# Antibody Fv designs against a Ner DNA-binding protein

The target is the Ner winged helix-turn-helix DNA-binding domain-containing protein.

Target sequence: MMQPDWHSADIIAALKKRGTSLSAVSRKSGLASSTLANALIRHWPKGERLIAEALGIAPEQIWPSRYLRPS

Starting Fv, with each chain numbered sequentially: VH: QVQLLQSGAELVRPGSSVKISCKASGYTFTDNDMHWVKQRPGQGLEWIGQIDPGDGDTHYNGNFRDKATLTADKSSSTAYMHLSSLTSEDSAVYFCARAGGLDGELDYWGQGTLVTVSA VL: DIQMTQSPASLSVSVGETVTITCRASENIDFFLIWYQQKQGKSPQLLVYAADNLADGVPSRFSGSGSGTQYSLKINSLQSEDFGSYYCQHGLSYPWTFGAGTKLEIK

Predicted structure:
Amino acid sequence: MMQPDWHSADIIAALKKRGTSLSAVSRKSGLASSTLANALIRHWPKGERLIAEALGIAPEQIWPSRYLRPS
Amino acid sequence: QVQLLQSGAELVRPGSSVKISCKASGYTFTDNDMHWVKQRPGQGLEWIGQIDPGDGDTHYNGNFRDKATLTADKSSSTAYMHLSSLTSEDSAVYFCARAGGLDGELDYWGQGTLVTVSA
Amino acid sequence: DIQMTQSPASLSVSVGETVTITCRASENIDFFLIWYQQKQGKSPQLLVYAADNLADGVPSRFSGSGSGTQYSLKINSLQSEDFGSYYCQHGLSYPWTFGAGTKLEIK
Repeated sequence: MMQPDWHSADIIAALKKRGTSLSAVSRKSGLASSTLANALIRHWPKGERLIAEALGIAPEQIWPSRYLRPS
Repeated sequence: QVQLLQSGAELVRPGSSVKISCKASGYTFTDNDMHWVKQRPGQGLEWIGQIDPGDGDTHYNGNFRDKATLTADKSSSTAYMHLSSLTSEDSAVYFCARAGGLDGELDYWGQGTLVTVSA
Repeated sequence: DIQMTQSPASLSVSVGETVTITCRASENIDFFLIWYQQKQGKSPQLLVYAADNLADGVPSRFSGSGSGTQYSLKINSLQSEDFGSYYCQHGLSYPWTFGAGTKLEIK
């Protein structure tokens, strides 16, 4: 099934439902508090993996458009 | 027209302390972290620390943890840096600078405050 | 701490020339590299963020590039107002650190 990328609000809400936040995941990963938010606005594989791990799903499920192969 | 206006130059003696102010205008003060940066004459820039003006949360460069204390007053849109136990090594220009986004960039800087520590 | 090694320390060039300033990080900073310009007696001004994004109002003769540990700032067709000092900074993790600076002087 072709899915659009998750809206950033949905990502933030999903983290909150798991008792965490984007800034908390960022700090736990050794990054500055605001750094991980960059994954919401641009393709950054490391940050995408960190968010996806916190959500328990693959990064391709959150950002399908960032992991498409060129035709 | 974001502006950061810092307090004036300070000439102080060793062992004393100084408090530098940074008054913000042109944006919502609590929306952005405020950073402080030291520049000694003829030397580069050194990050001192940051404060979230919304809740007062701070992070310091370890080199400044016993030297600098950052505070913010939401009602006056003013950030402060207190420098204690001053020595000649603290003679520098000190800048406040606003975090502009999520990449660590400092997009607006104050004009700088010269602190001179002289016996 | 991530250390930023900036080169050259100084550069003497003529108006109209093209210059490249480099910045090396001691470990991978992905794209979290920022460039500032500081004119004599003034505060730093943001030029480039996220390695290759020009800040608002910065002329197109400036460009940033790089990834990983190696980054560059390029100035094409240097103008008289471009002389001053240039600093890189990383924004990945605490503490934020700056390069030692490059002083760009008129020949």

Structures are modelled, and whether a swap strengthens, weakens or maintains binding is decided by computation, not measurement.

## Trial 1: light Asp30Met, Phe32Trp and Tyr94Ile

The binder bearing light Asp30Met, Phe32Trp and Tyr94Ile is predicted to engage the target far less tightly than the starting design, which remains the baseline. In that design, Asp30 hydrogen-bonds to target Trp44, Phe32 rests against target Thr35, Asn38 and Trp44, and Tyr94 covers target Ala32. The variant cannot be placed reliably. Losing the carboxylate or crowding position 32 could be responsible, but the swaps cannot be separated.

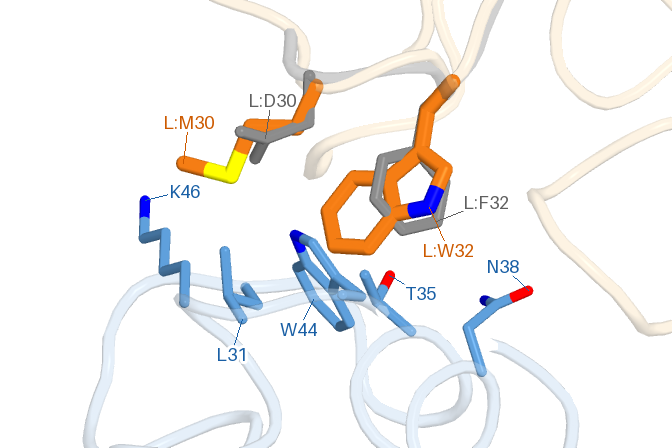
Light Phe32Trp and Asp30Met laid onto the earlier pose near target Thr35, Asn38 and Trp44, with old side chains gray, new ones orange and target residues blue. Only one of the repeated predictions is pictured each time, with dashes for its possible hydrogen bonds; the description keeps to bonds found in a majority of the models.

## Trial 2: heavy Asp103Ser and light Phe32Leu

The heavy Asp103Ser, light Phe32Leu variant is predicted to leave the binder better able to bind, and becomes the baseline. Ser103 gives up a salt bridge with target Arg42, and Leu32 only grazes target Thr35 and Asn38. Elsewhere, heavy Leu102 gains packing against target Asn38 and Ile41, and the light Gly91 backbone hydrogen-bonds to target Thr35. The smaller side chains may let the CDR3 loops settle closer to this helix.

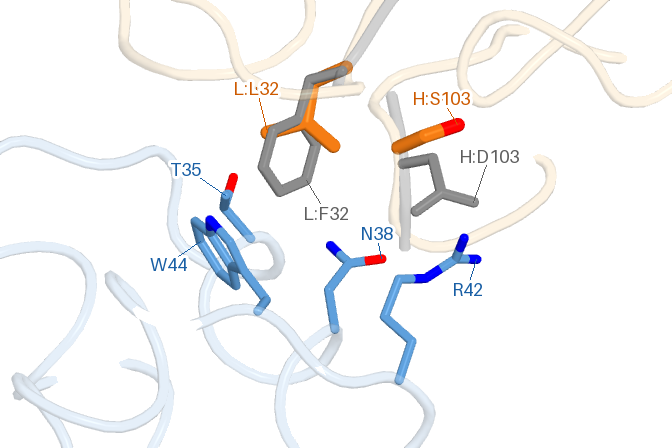
Light Phe32Leu and heavy Asp103Ser with target Thr35, Asn38, Arg42 and Trp44.

## Trial 3: light Asp30Ser and Phe31His

As for light Asp30Ser with Phe31His, the binder ends up with much worse predicted binding, and the baseline stands. Asp30 both hydrogen-bonds to and leans on target Trp44, while Phe31 lies across target Asn38, Arg42 and Trp44. The variant has no dependable pose. Serine is shorter and uncharged, and histidine more polar than phenylalanine, so either could loosen CDR-L1.

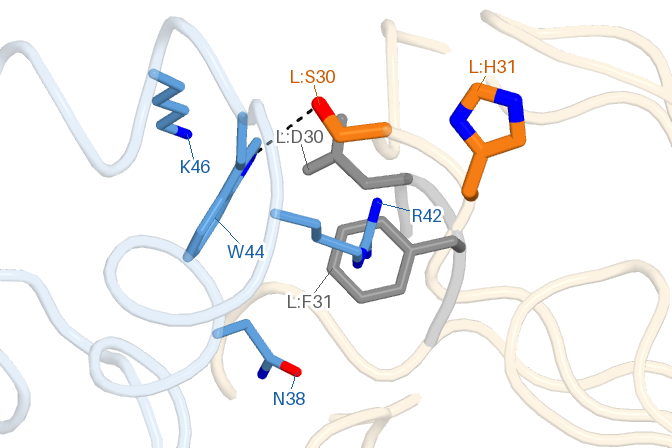
Light Phe31His and Asp30Ser with target Asn38, Arg42, Trp44 and Lys46.

## Trial 4: light Phe31Tyr and Gly91Glu

With light Phe31Tyr and Gly91Glu, predicted binding deteriorates relative to the baseline, so neither is kept. Tyr31 retains packing only with target Arg42. Glu91 keeps the backbone bond to target Thr35 and adds a hydrogen bond to target Asn38, and light Leu32 packs more closely. However, heavy Leu102 loses its hold on target Ala37 and Asn38, including its backbone hydrogen bond. The light chain's gains seem to come at the expense of CDR-H3.

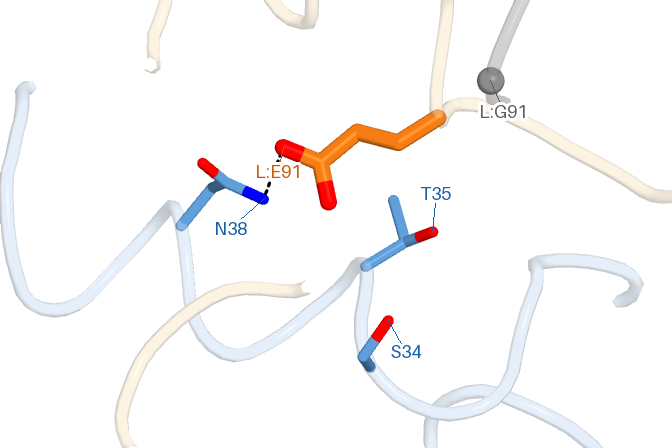
Light Gly91Glu with target Ser34, Thr35 and Asn38.

## Trial 5: heavy Asp57Gly and light Phe31Leu

The binder bearing heavy Asp57Gly and light Phe31Leu is expected to engage the target less tightly than the baseline, and is set aside. Asp57 in CDR-H2 brushes target Arg27, but neither Gly57 nor Leu31 keeps a stable contact. Light Tyr94 also loses its hydrogen bonding to target Ser33. Removing an acid near an arginine may cost attraction, though Phe31's packing disappears too.

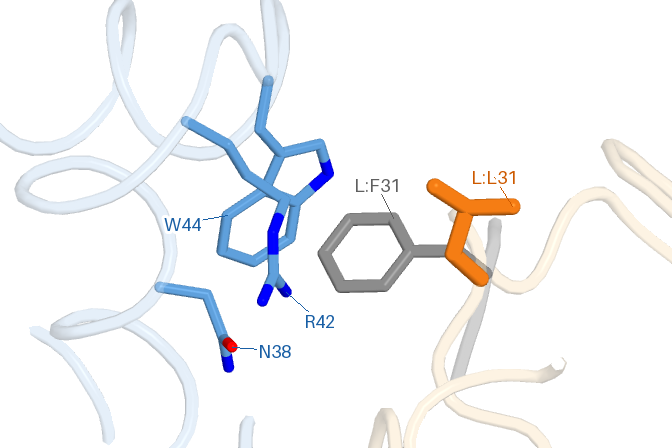
Light Phe31Leu with target Asn38, Arg42 and Trp44.

## Trial 6: heavy Leu102Tyr, light Asp30Tyr and Gly91Lys

Heavy Leu102Tyr with light Asp30Tyr and Gly91Lys is predicted to leave the binder far less able to bind, and the baseline is unchanged. Leu102 fits against target Ala37, Asn38 and Ile41, Asp30 holds target Trp44, and Gly91 approaches target Thr35. All are replaced by larger residues, and no convincing complex emerges. Crowding is plausible, but cannot be assigned to one swap.

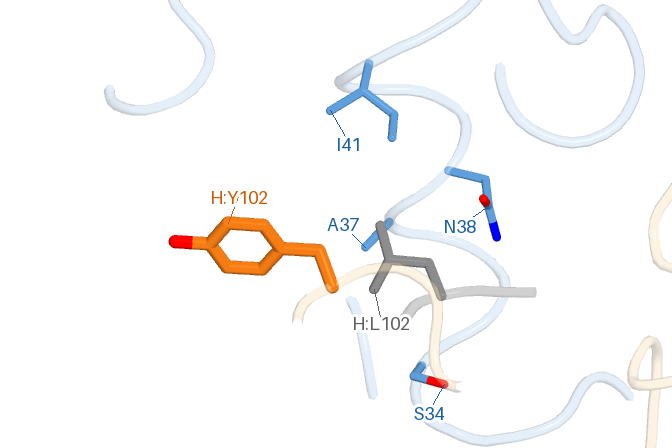
Heavy Leu102Tyr laid onto the earlier pose beside target Ser34, Ala37, Asn38 and Ile41.

## Trial 7: light Leu92Val and Ser93Asp

As for light Leu92Val with Ser93Asp, modelled binding ends up much worse, and both are dropped. Leu92 lies against target Leu31, and its backbone hydrogen-bonds to target Ala32 and Thr35. Ser93 skims the target's Gly30–Ala32 loop. The variant's placement is uncertain. Valine's shorter, beta-branched side chain may disturb CDR-L3, and aspartate brings charge to a largely nonpolar patch.

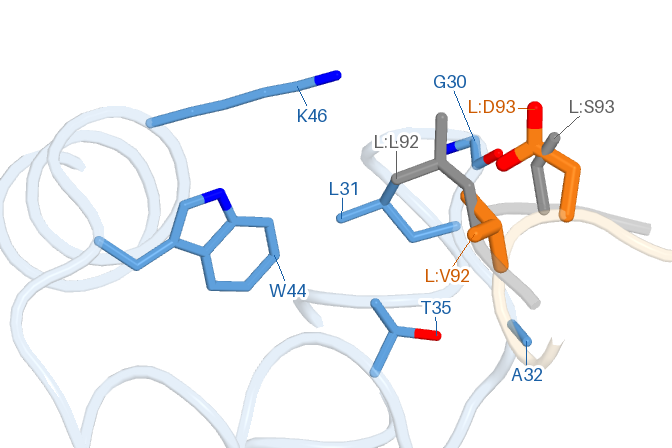
Light Leu92Val and Ser93Asp with target Gly30, Leu31, Ala32 and Thr35.

## Trial 8: heavy His59Asp and light Phe31Leu

With heavy His59Asp and light Phe31Leu, predicted binding improves, and the pair enters the baseline. His59 packs against target Arg27 and hydrogen-bonds to target Ser33, whereas Asp59 forms a salt bridge with Arg27. Leu31 only grazes target Arg42, but the light Asp30 backbone now bonds to that residue. Light Tyr94 loses its bond to the target Ser33 backbone.

Phe31Leu also appears in trial 5, so the contrast points to the heavy chain: adding an acid near target Arg27 fares better than removing one.

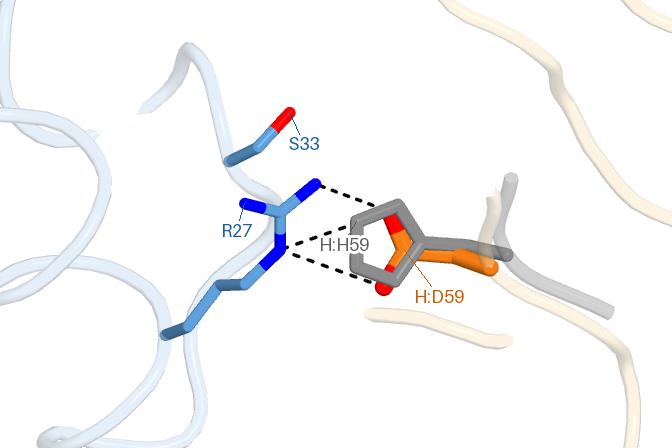
Heavy His59Asp with target Arg27 and Ser33.

## Trial 9: light Leu92Thr and Ser93Pro

The binder bearing light Leu92Thr and Ser93Pro is predicted to engage the target far less tightly than the baseline, which stays. No reliable pose is found to preserve Leu92's contacts with target Leu31, Ala32 and Thr35. Threonine is short and beta-branched, like valine in trial 7, and proline restricts the backbone. Either could distort CDR-L3.

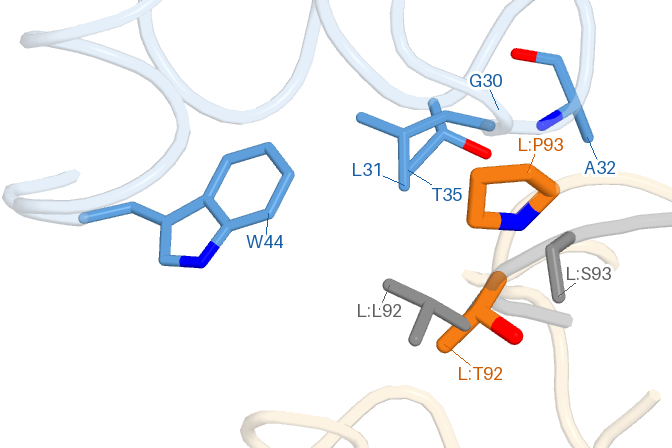
Light Leu92Thr and Ser93Pro laid onto the earlier pose near target Gly30, Leu31, Ala32 and Thr35.

## Trial 10: light Asp30Trp and Leu31Tyr

The light Asp30Trp, Leu31Tyr variant is expected to be far less able to bind, and is discarded. Asp30 holds target Arg42 and Trp44, while Leu31 contributes little contact. With aromatics at both positions, the binder finds no trustworthy placement. Small and large replacements for Asp30 have now fared alike, suggesting that the carboxylate matters, although each came with other swaps.

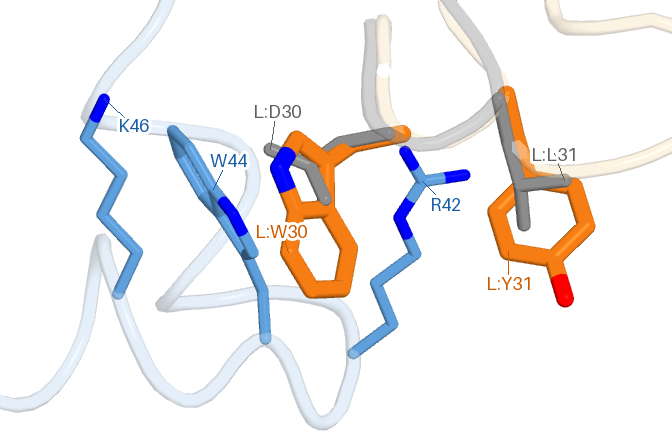
Light Asp30Trp and Leu31Tyr with target Arg42, Trp44 and Lys46.

## Trial 11: heavy Leu102Ile

As for heavy Leu102Ile, the binder ends up with better predicted binding, and this becomes the baseline. Like leucine, Ile102 sits against target Ala37, Asn38 and Ile41 and bonds to Asn38 through its backbone. The swap is isolated, so it earns the credit, but the unchanged contacts do not explain the gain. Its branching may fit the helix surface more closely.

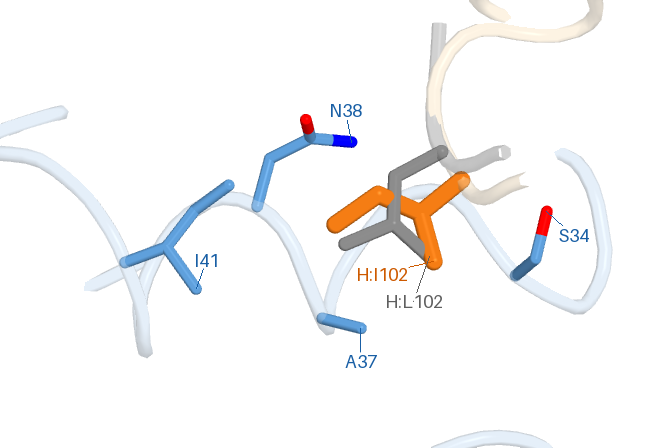
Heavy Leu102Ile with target Ser34, Ala37, Asn38 and Ile41.

## Trial 12: light Leu31Glu, Ser93Trp and Tyr94Leu

With light Leu31Glu, Ser93Trp and Tyr94Leu, predicted binding improves, and all three join the baseline. Glu31 remains marginal at target Arg42. Trp93 makes firm contact with target Leu31, which serine only skimmed. Tyr94's contacts with target Ala32 and Ser33 give way to Leu94 packing against target Gly30 and Leu31, with a backbone bond to Gly30.

The light Gly91 and Leu92 backbones lose their hydrogen bonds to the target. Meanwhile heavy Asp33 bonds to target Ser33, and the heavy Gly101 backbone and Ile102 reach target Ser34. Burying target Leu31 and drawing in the heavy chain may outweigh the losses, though no single swap can be credited.

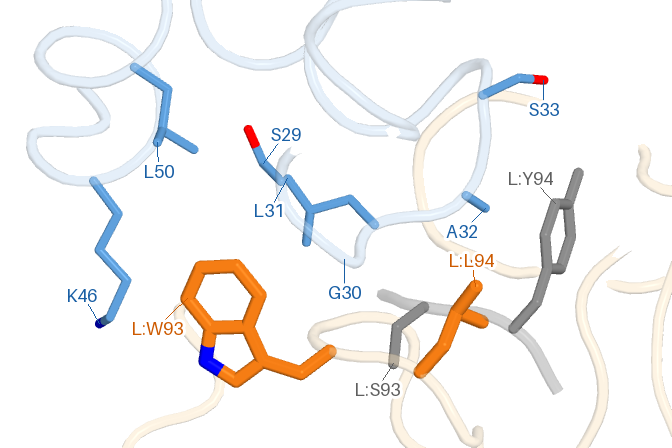
Light Tyr94Leu and Ser93Trp with target Gly30, Leu31, Ala32 and Ser33.

## Trial 13: light Asn28Leu and Leu94Ile

The binder bearing light Asn28Leu and Leu94Ile is predicted to engage the target less tightly than the baseline, and is not retained. Position 28 only brushes target Lys46 with either residue. Ile94 keeps the contacts with target Gly30 but loses target Leu31, while light Trp93 gains packing against target Lys46. Reduced coverage of Leu31 is the likelier cost.

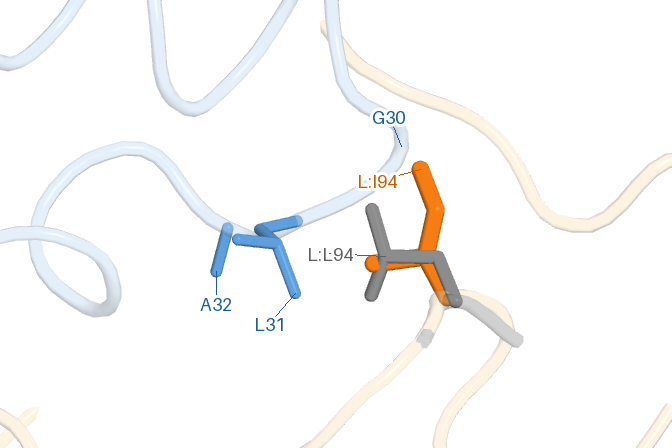
Light Leu94Ile with target Gly30, Leu31 and Ala32.

## Trial 14: heavy Asp33Thr and light Leu32Tyr

Heavy Asp33Thr with light Leu32Tyr is expected to leave the binder far less able to bind, so the baseline holds. Asp33 in CDR-H1 hydrogen-bonds to target Ser33, and Leu32 sits lightly among target Thr35, Asn38, Arg42 and Trp44. The variant cannot be positioned with confidence. Threonine may not reproduce the carboxylate's bond, and tyrosine may crowd its neighbours.

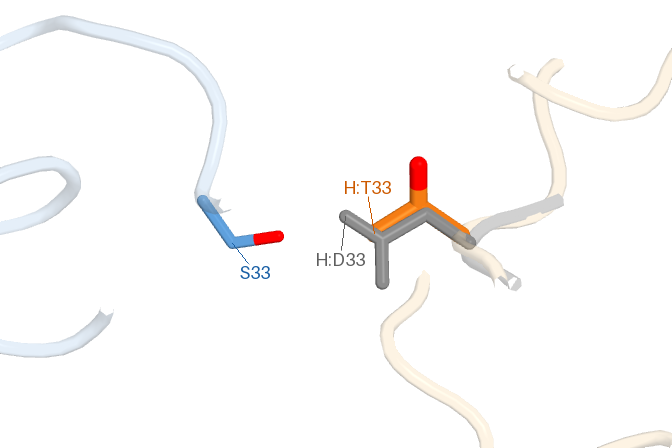
Heavy Asp33Thr laid onto the earlier pose beside target Ser33.

## Trial 15: light Leu32Ile and Trp93Ile

As for light Leu32Ile with Trp93Ile, predicted binding ends up much worse, with no credible pose, and neither is adopted. Isoleucine offers less surface than Trp93 for covering target Leu31. At position 32 it changes branching rather than size, and Leu32's faint contacts do not explain so large a drop.

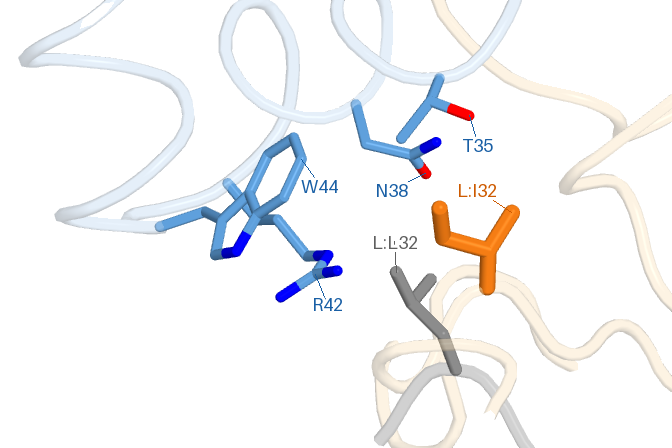
Light Leu32Ile with target Thr35, Asn38, Arg42 and Trp44.

## The final design

The best design comes from trial 12, with a confidently modelled interface and far better predicted binding than the start. It carries heavy His59Asp, Leu102Ile and Asp103Ser, and light Phe31Glu, Phe32Leu, Ser93Trp and Tyr94Leu.

Final sequence: VH: QVQLLQSGAELVRPGSSVKISCKASGYTFTDNDMHWVKQRPGQGLEWIGQIDPGDGDTDYNGNFRDKATLTADKSSSTAYMHLSSLTSEDSAVYFCARAGGISGELDYWGQGTLVTVSA VL: DIQMTQSPASLSVSVGETVTITCRASENIDELLIWYQQKQGKSPQLLVYAADNLADGVPSRFSGSGSGTQYSLKINSLQSEDFGSYYCQHGLWLPWTFGAGTKLEIK

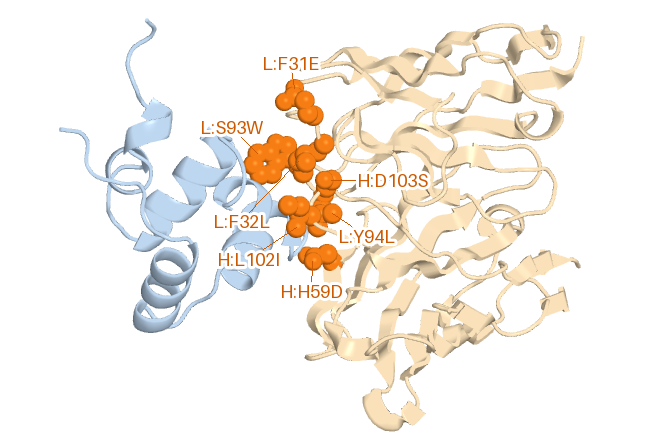
The final complex, with the target pale blue, the binder pale orange and side chains that differ from the start as orange spheres.

## What this target wants from a binder

The predictions favor a nonpolar center flanked by acids. Heavy Ile102 supplies a branched aliphatic side chain for target Ser34, Ala37, Asn38 and Ile41, with backbone bonds from heavy Gly101 and Ile102 to that helix. Light Leu92, Trp93 and Leu94 provide large hydrophobic side chains around target Leu31, and light Trp96 covers target Ala32.

On one flank, light Asp30 holds target Arg42 and Trp44 and forms a salt bridge with target Lys46. On the other, heavy Asp33 bonds to target Ser33, and CDR-H2 acids meet target Arg27. In the final model those salt bridges come from heavy Asp52 and Asp57 rather than Asp59, so an acidic patch may matter more than any one pairing.

The predictions argue against replacing light Asp30, removing those heavy-chain acids, enlarging light Gly91, or placing beta-branched residues at light 92 to 94. They also disfavor aromatics at heavy 102 and light 32, where isoleucine and leucine respectively fare best. These cautions all rest on combined swaps, so each is a tendency rather than an isolated effect.